User: The target is an NYN domain-containing protein from Brassicaceae: MWQEEYLAAATPEYATAQIAVWWDIEGCQIPEGYDARWVRPSIEGELRKLGYFGPVSITAYGDHKQTSDDHLRGLSSTGVALSHTIPEVIYKRMNSDMRDWRLDNPPPATIMLISDHVEFLFAKGLVHVQQGDKYNLFLAYSFRPYKMSILVTSAEWLWESLLAVSETRRHVLRKCSERSESTGMFYCNVCFCDCQSSGDYRMHLSSDEHKQQEACIISVIRSNDQDKEYWLRKTVEKEQTFEESSSDGSWSSS

The starting binder is a 65-residue minibinder: SERKEAKKLFPKTTIKKKDNKDIIKMLYSLLLKVEDLVEDYPDLSKEVYKAFLEVLKEFYNSKEK

Predicted structure:
């Protein structure tokens, strides 16, 4: 039997329910030469093909000091919120914001995660989302994960394939017209502040006040990472010793 | 009194006055540890993360005094 993606499509309760998209722009990057104004329409176009017509919120996490002016304007003008964060903790910021979002946004609702680190960084938390709270889950990534996740998803995309949809050009123009009011948000996770424009955001992120605060927070992050690496290494050493002593000949090439 | 005894063991070396930057570092370090804990115990977490984040944001935004 030929199976259309329509069976993975929204049930009535999810068809108009909100959709929150959480995007790691450092991992799943905007391709060279790609018009950033097309990101949101490409995502919405794929969601519509599956019967998901609800309101879409998109937050792009990354070091926005490095995000080009064209990208800042293209994303914000099409309603993509920009959340500046220190690269080493993008996954913590995304996980925590998704968790906070769920407090105010009960099911039916859809979570779409755009990341290459799903199994290692997100899956433990998202299993709870799937099993207990009944959120619908979509994934997009640049590389299909080697290990299959314990997550149950309704759809998954290769990021570049998602962005290649040609019909999105027409939707970009309509969406810009329909969402011209303050649909973008410029947020700094280091200084906990909102900016009102891409110009103000760039000024803030380049300011001495921001740089001093960021250096301060980076030192804290790296101290915490050293503690985690120490205890993680101890755990791996203990697990390998147990596995080798109890193994009956299994061989690992790594 | 046990709290008083514990304070005696630790706070004797505490800096008399911490500036806002030091307090922000301490709160951010705590936030990172809470986030690590929540990853391991997601059922405990729905309100705990938000409470710590709100404290950190409020303190940072009030530092101009």
């Amino acid at each position: 039997m030929w199976q259309e993606e329509y069976l993975a499509a929204a049930t009535p309760e999810y068809a108009t329910a909100q959709i929150a998209v959480w995007w790691d722009i450092e991992g799943c990057q905007i391709p060279e030469g790609y018009d950033a104004r097309w990101v949101r329409p490409s995502i919405e176009g794929e969601l519509r093909k599956l019967g998901y017509f609800g309101p879409v919120s998109i937050t792009a996490y990354g070091d926005h000091k490095q995000t080009s002016d064209d990208h800042l304007r293209g994303l914000s003008s099409t309603g993509v919120a920009l959340s500046h964060t220190i690269p080493e903790v993008i996954y913590k910021r995304m996980n925590s914001d998704m968790r906070d979002w769920r407090l105010d946004n009960p099911p039916p609702a859809t979570i779409m995660l755009i990341s290459d680190h799903v199994e290692f960084l997100f899956a433990k938390g998202l299993v709870h989302v799937q099993q207990g709270d009944k959120y619908n889950l979509f994934l997009a990534y640049s590389f299909r994960p080697y290990k299959m996740s314990i997550l149950v998803t309704s759809a998954e995309w290769l990021w570049e394939s998602l962005l290649a949809v040609s019909e999105t050009r027409r939707h970009v123009l309509r969406k810009c017209s329909e969402r011209s009011e303050s649909t973008g948000m410029f947020y700094c996770n280091v200084c906990f502040c909102d900016c009102q424009s891409s110009g103000d955001y760039r000024m803030h992120l380049s300011s001495d006040e921001h740089k001093q605060q960021e250096a301060c927070i980076i030192s804290v992050i790296r101290s915490n990472d050293q503690d985690k690496e120490y205890w993680l290494r101890k755990t791996v050493e203990k697990e390998q010793t147990f596995e080798e002593s109890s193994s009956d000949g299994s061989w690992s090439s790594s | 009194s046990e709290r008083k005894e514990a304070k005696k063991l630790f706070p004797k070396t505490t800096i008399k006055k911490k500036d806002n930057k030091d307090i922000i570092k301490m709160l951010y370090s705590l936030l990172l540890k809470v986030e690590d804990l929540v990853e391991d115990y997601p059922d405990l977490s729905k309100e705990v993360y938000k409470a710590f984040l709100e404290v950190l944001k409020e303190f940072y935004n009030s530092k101009e005094k």

Where does it sit?

Model: Its second and third helices lie against a mostly helical site. One part is charged, with the target's Lys92, Arg93, Arg99 and Asp100. The other is largely nonpolar, with the target's Phe192, Cys216, Ile217, Val220 and Ile221. Every structure and binding effect described here is computed, not measured.

User: Each replacement is made on the parent, the best design so far. What does S45E do?

Model: It is predicted to boost binding greatly. In the binder's third helix, Ser45 only grazes the target's Arg99, whereas Glu45 packs against it, plausibly helped by opposite charge despite the target's nearby Asp100. The binder also shifts: its Arg3 pairs with Asp100 and its Phe10 meets the target's Phe192, while some other contacts go. This design becomes the parent.

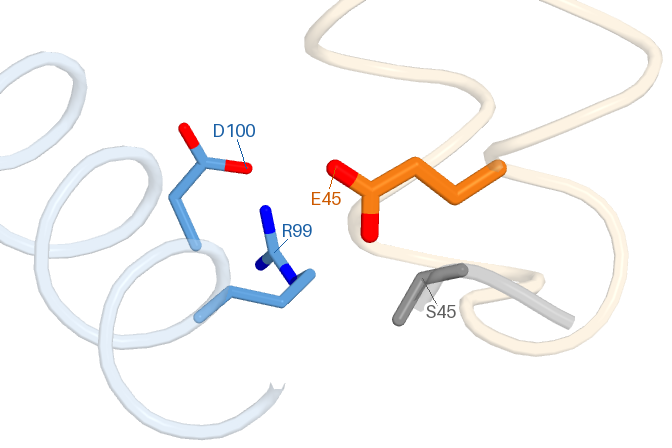
S45E near the target's Arg99 and Asp100, with the old side chain gray, the new one orange and target residues blue. These views use one predicted model apiece and draw its polar contacts as dashes; a bond that most other predictions lack is treated as absent in the text.

User: What about D40K?

Model: Predicted binding is far weaker. The binder's Asp40, in the second helix, forms a salt bridge with the target's Lys124. With lysine there, no reliable pose emerges, possibly because attraction turns into repulsion.

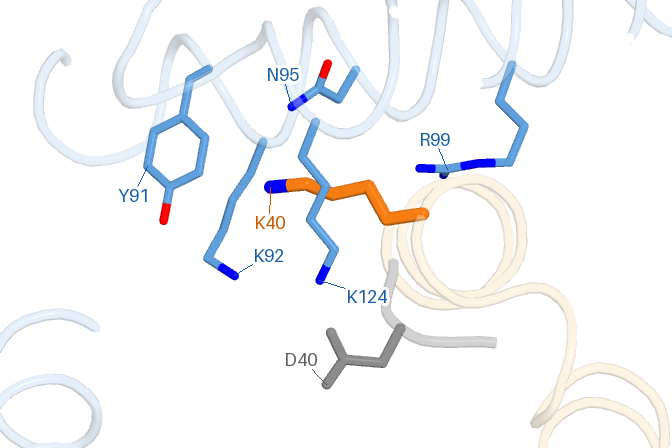
D40K laid onto the parent's pose, near the target's Lys92, Arg99 and Lys124.

User: And L32F, in the same helix?

Model: Predicted affinity is lower. The binder's Leu32 rests on the target's Lys92 and Ile221. Phenylalanine keeps Ile221 and reaches Val220 but leaves Lys92, so a rigid ring may fit less well than leucine. A new salt bridge from the binder's Lys7 to the target's Asp97 does not make up the difference.

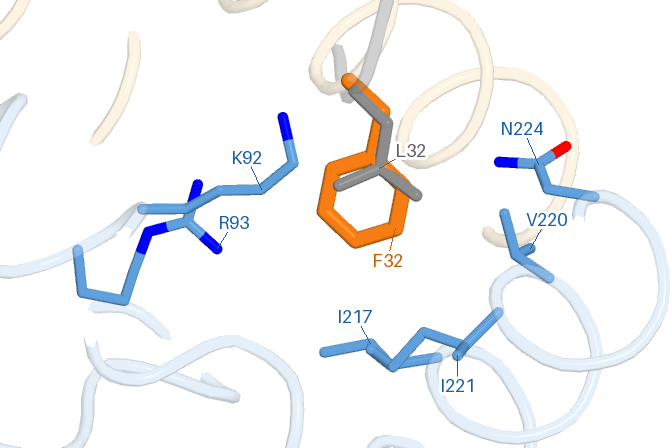
L32F among the target's Lys92, Val220 and Ile221.

User: How does K21P fare?

Model: It is predicted to bind more tightly. Near the start of the binder's second helix, Lys21 packs against the target's Cys216, which proline only brushes. That lighter contact does not explain the gain, but proline is often tolerated in a helix's first turn and may help reposition the binder. In the shifted pose, the binder's Arg3 hydrogen-bonds to the target's Ser96 and its Thr14 meets Phe192, though its Val38 leaves Arg99. The parent now carries S45E and K21P.

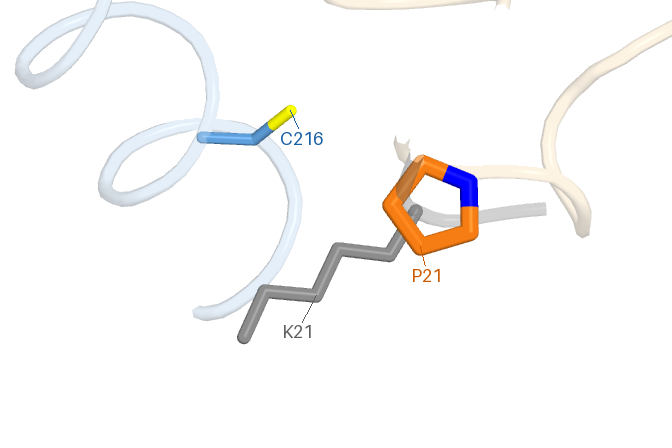
K21P beside the target's Cys216.

User: What happens with E45R?

Model: This is predicted to diminish binding. In the current parent, Glu45 both packs against the target's Arg99 and forms a salt bridge with it. Arginine instead lies on the target's Leu103, and the binder moves, its Arg3 losing a hydrogen bond to the backbone of the target's Ser96. Position 45 appears to prefer a charge that complements Arg99.

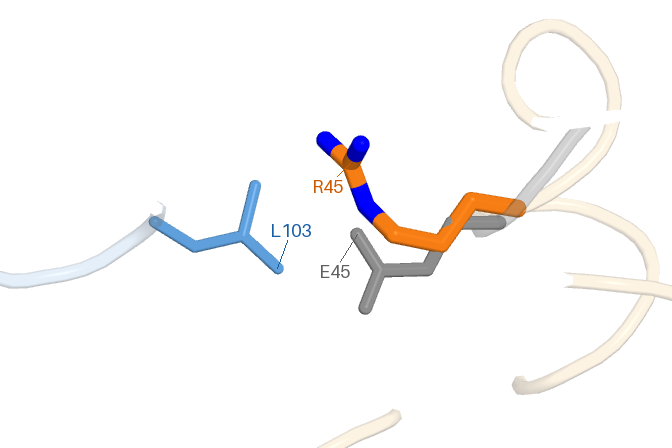
E45R by the target's Leu103, with the parent binder laid onto the new pose.

User: What does Y28F do?

Model: The design is predicted to bind more weakly. The binder's Tyr28, midway along the second helix, packs on the target's Phe192 and Ile217 and hydrogen-bonds to the Val190 backbone. Phenylalanine keeps that packing and adds the target's Gln213, but lacks the hydroxyl, so the missing hydrogen bond is the likely cost.

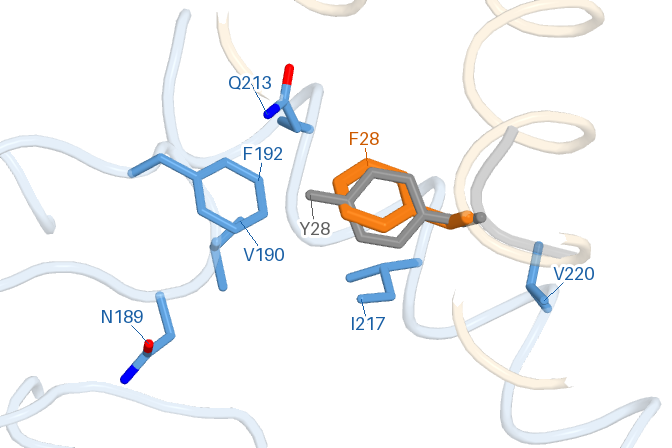
Y28F among the target's Val190, Phe192, Gln213 and Ile217.

User: And Y28S?

Model: Predicted affinity is much lower. Serine hydrogen-bonds to the target's Gln213, but the tyrosine's contacts with Val190, Phe192 and Ile217 all vanish, and the pose shifts. A hydroxyl seems insufficient without the ring that positions it and covers the nonpolar surface.

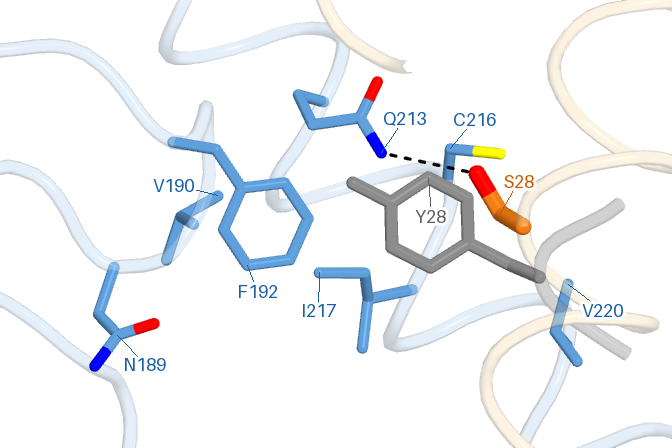
Y28S with the target's Val190, Phe192, Gln213 and Ile217.

User: What about K25R, one turn earlier?

Model: Predicted binding is essentially unchanged. Like the binder's Lys25, arginine lies across the target's Cys216 and Val220. Both have a long, flexible stem, which probably does the packing. The parent keeps lysine.

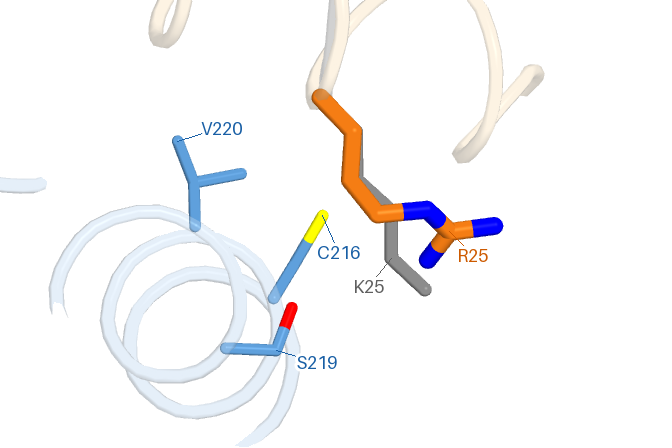
K25R over the target's Cys216 and Val220.

User: How about K18L?

Model: Predicted affinity stays about level. Lys18, in the loop between the binder's first two helices, skims the target's Glu209, and leucine skims Gln213 instead. Neither side chain seems to contribute much, and the replacement is not carried forward.

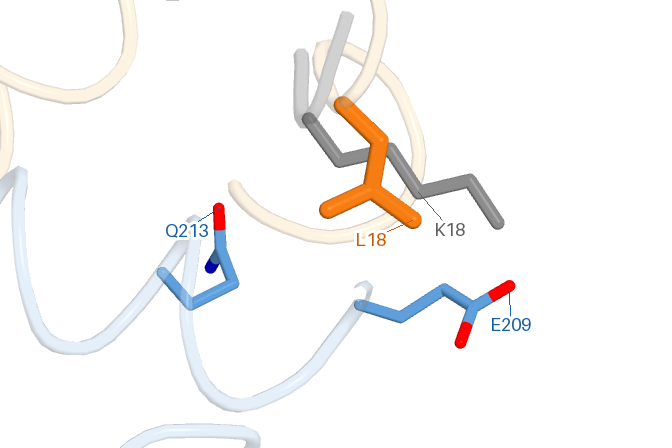
K18L near the target's Glu209 and Gln213.

User: What is the effect of E35N?

Model: It is predicted to diminish binding sharply. Glu35, in the binder's second helix, forms a salt bridge with the target's Arg93. Asparagine is shorter and neutral, and the complex has no trustworthy pose, suggesting that this pairing helps anchor the binder.

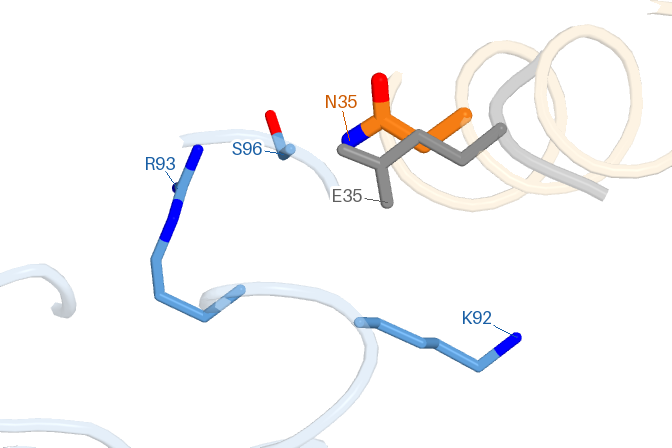
E35N near the target's Lys92, Arg93 and Ser96.

User: And I15V, in the first helix?

Model: Predicted binding is weaker. The binder's Ile15 lightly touches the target's Cys191 and Phe192, while valine, one carbon smaller, makes no consistent contact. The pose shifts, and the binder's Arg3 trades hydrogen bonds to the target's Ser96 for a salt bridge with Asp97. Isoleucine may help seat this helix, though such slight contacts leave the cause uncertain.

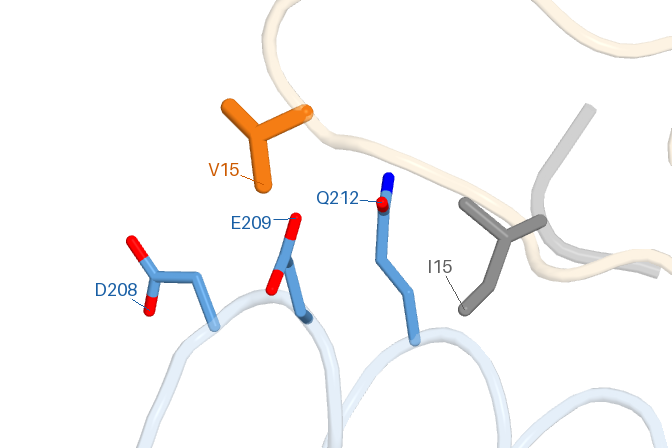
I15V near the target's Asp208, Glu209 and Gln212, with the parent binder laid onto the new pose.

User: How does L32Y compare with the parent?

Model: It is predicted to bind far more weakly. Tyrosine retains the leucine's contact with the target's Lys92 and exchanges Ile221 for Ile217 and Val220. Both aromatic replacements lose ground, hinting that this spot suits a smaller aliphatic side chain. Tyrosine may pay extra for bringing a hydroxyl into nonpolar surroundings.

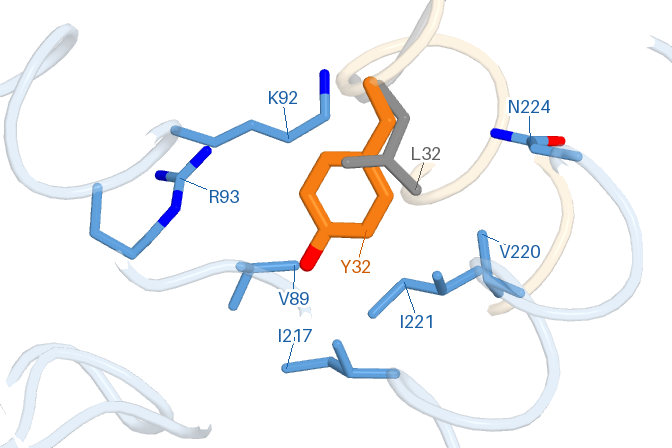
L32Y among the target's Lys92, Ile217, Val220 and Ile221.

User: What does K25W do?

Model: Predicted affinity is far lower. Tryptophan keeps the lysine's packing on the target's Cys216 and Val220, reaches Ser223 and hydrogen-bonds to Ser219. These added contacts do not account for the loss. Since arginine is tolerated, the position may need flexibility or positive charge.

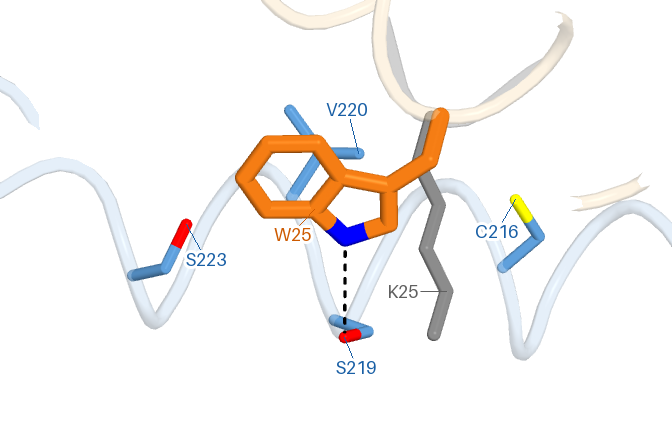
K25W with the target's Cys216, Ser219, Val220 and Ser223.

User: And E35D?

Model: Predicted binding is much weaker. Aspartate still pairs with the target's Arg93, as glutamate does. However, the binder's Lys7 now lies near that same positive residue, and its Glu45 loses the salt bridge to the target's Arg99. Charge alone is apparently not enough: the shorter side chain may hold its pairing at the expense of others.

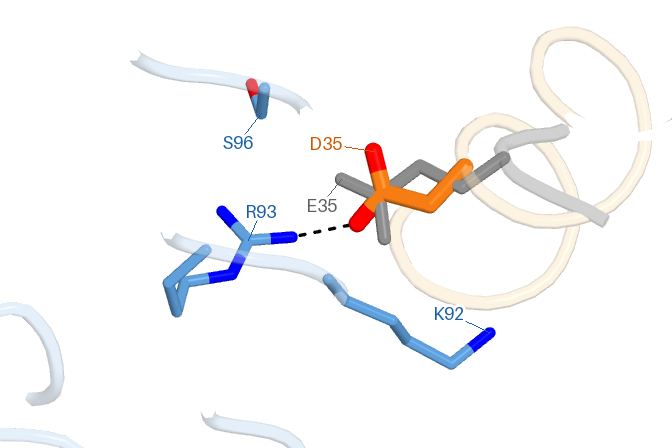
E35D near the target's Lys92, Arg93 and Ser96.

User: What about L31R?

Model: It is predicted to diminish binding severely. Leu31, in the binder's second helix, just grazes the target's Arg93, and arginine puts a like charge beside it. The salt bridge from the binder's Glu45 to the target's Arg99 also disappears. Repulsion probably outweighs new contacts elsewhere, such as the binder's Ile15 against the target's Cys216.

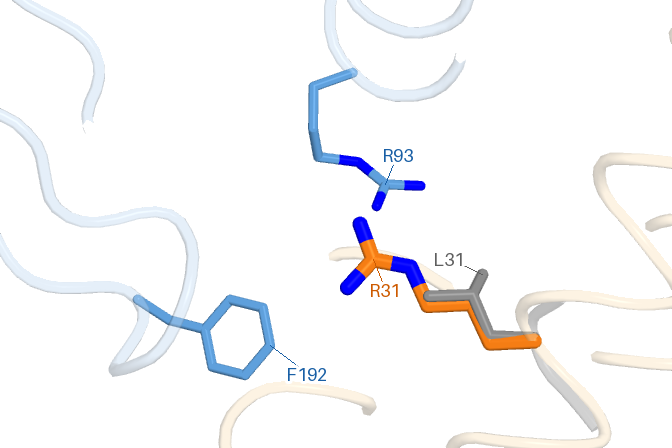
L31R beside the target's Arg93 and Phe192.

User: How does Y28G fare?

Model: The design is predicted to bind much more weakly. Glycine has nothing to replace the tyrosine's hydrogen bond to the target's Val190 or its packing on Phe192 and Ile217, and it may also loosen the helix. No dependable pose is found.

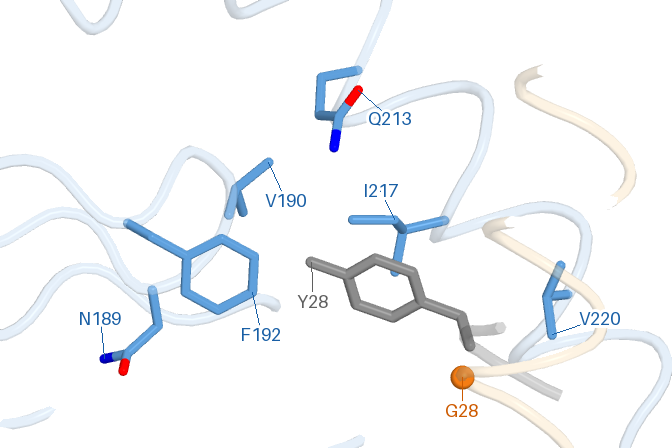
Y28G laid onto the parent's pose, near the target's Val190, Phe192 and Ile217.

User: What happens with P11A?

Model: Predicted affinity is higher. Proline and alanine at this position in the binder's first helix both pack on the target's Phe192. Alanine restores a backbone NH and favors helices, so it may let this one settle better. As the pose shifts, the binder's Ser1 hydrogen-bonds to the target's Asp100, and its Arg3 moves away from Arg99 and pairs with Asp97. P11A joins the parent.

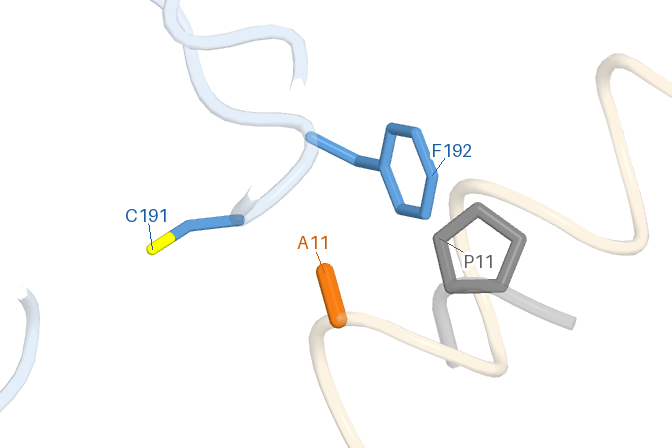
P11A by the target's Cys191 and Phe192.

User: And L31Q?

Model: Predicted binding is weaker. In the new parent, Leu31 packs against the target's Phe192. Glutamine keeps that contact and adds a hydrogen bond to the target's Arg93, so the contacts alone do not explain the drop. With arginine also unfavorable here, a nonpolar side chain may simply be the better neighbor for the ring.

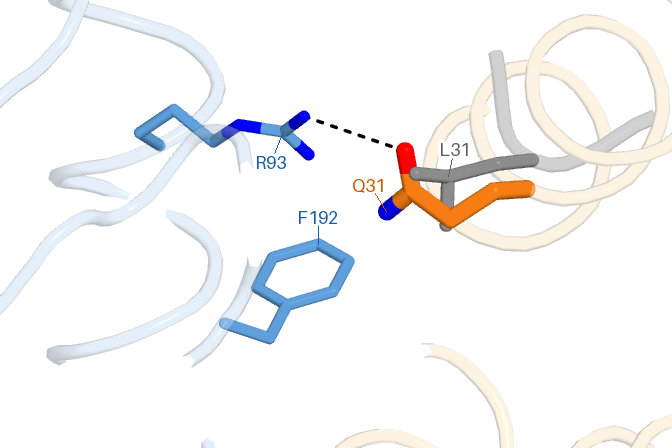
L31Q with the target's Arg93 and Phe192.

User: Which design is best overall?

Model: The one carrying S45E, K21P and P11A, which has a confidently modelled interface and is predicted to bind far more tightly than the start: SERKEAKKLFAKTTIKKKDNPDIIKMLYSLLLKVEDLVEDYPDLEKEVYKAFLEVLKEFYNSKEK

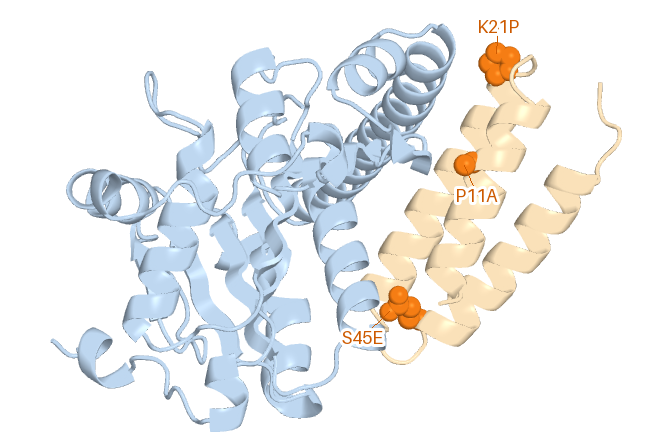
The final complex, with the target pale blue, the binder pale orange and the side chains that differ from the start as orange spheres.

User: What does this target want from a binder?

Model: The predictions favor a nonpolar center with well-placed charges beside it. The binder needs tyrosine at 28, its ring on the target's Ile217 and its hydroxyl reaching the Val190 backbone. Leucines at 31 and 32 suit the target's Phe192 and Val220 respectively, while lysine or arginine at 25 covers Cys216 and Val220.

On the charged side, they favor glutamates at binder positions 35 and 45, facing the target's Arg93 and Arg99, and aspartate over lysine at 40. The binder's first helix brings Arg3, Lys4 and Lys7 to the target's Asp97, Asp100 and Asp104, although no replacement tests those pairings. Alanine at 11, isoleucine at 15 and proline at 21 are preferred, perhaps for how they seat the helices.

The predictions disfavor positive charge at binder positions 31, 40 and 45, glutamine at 31, aromatic rings at 32, tryptophan at 25, and shorter side chains at 28 or 35, even when the replacement makes new contacts.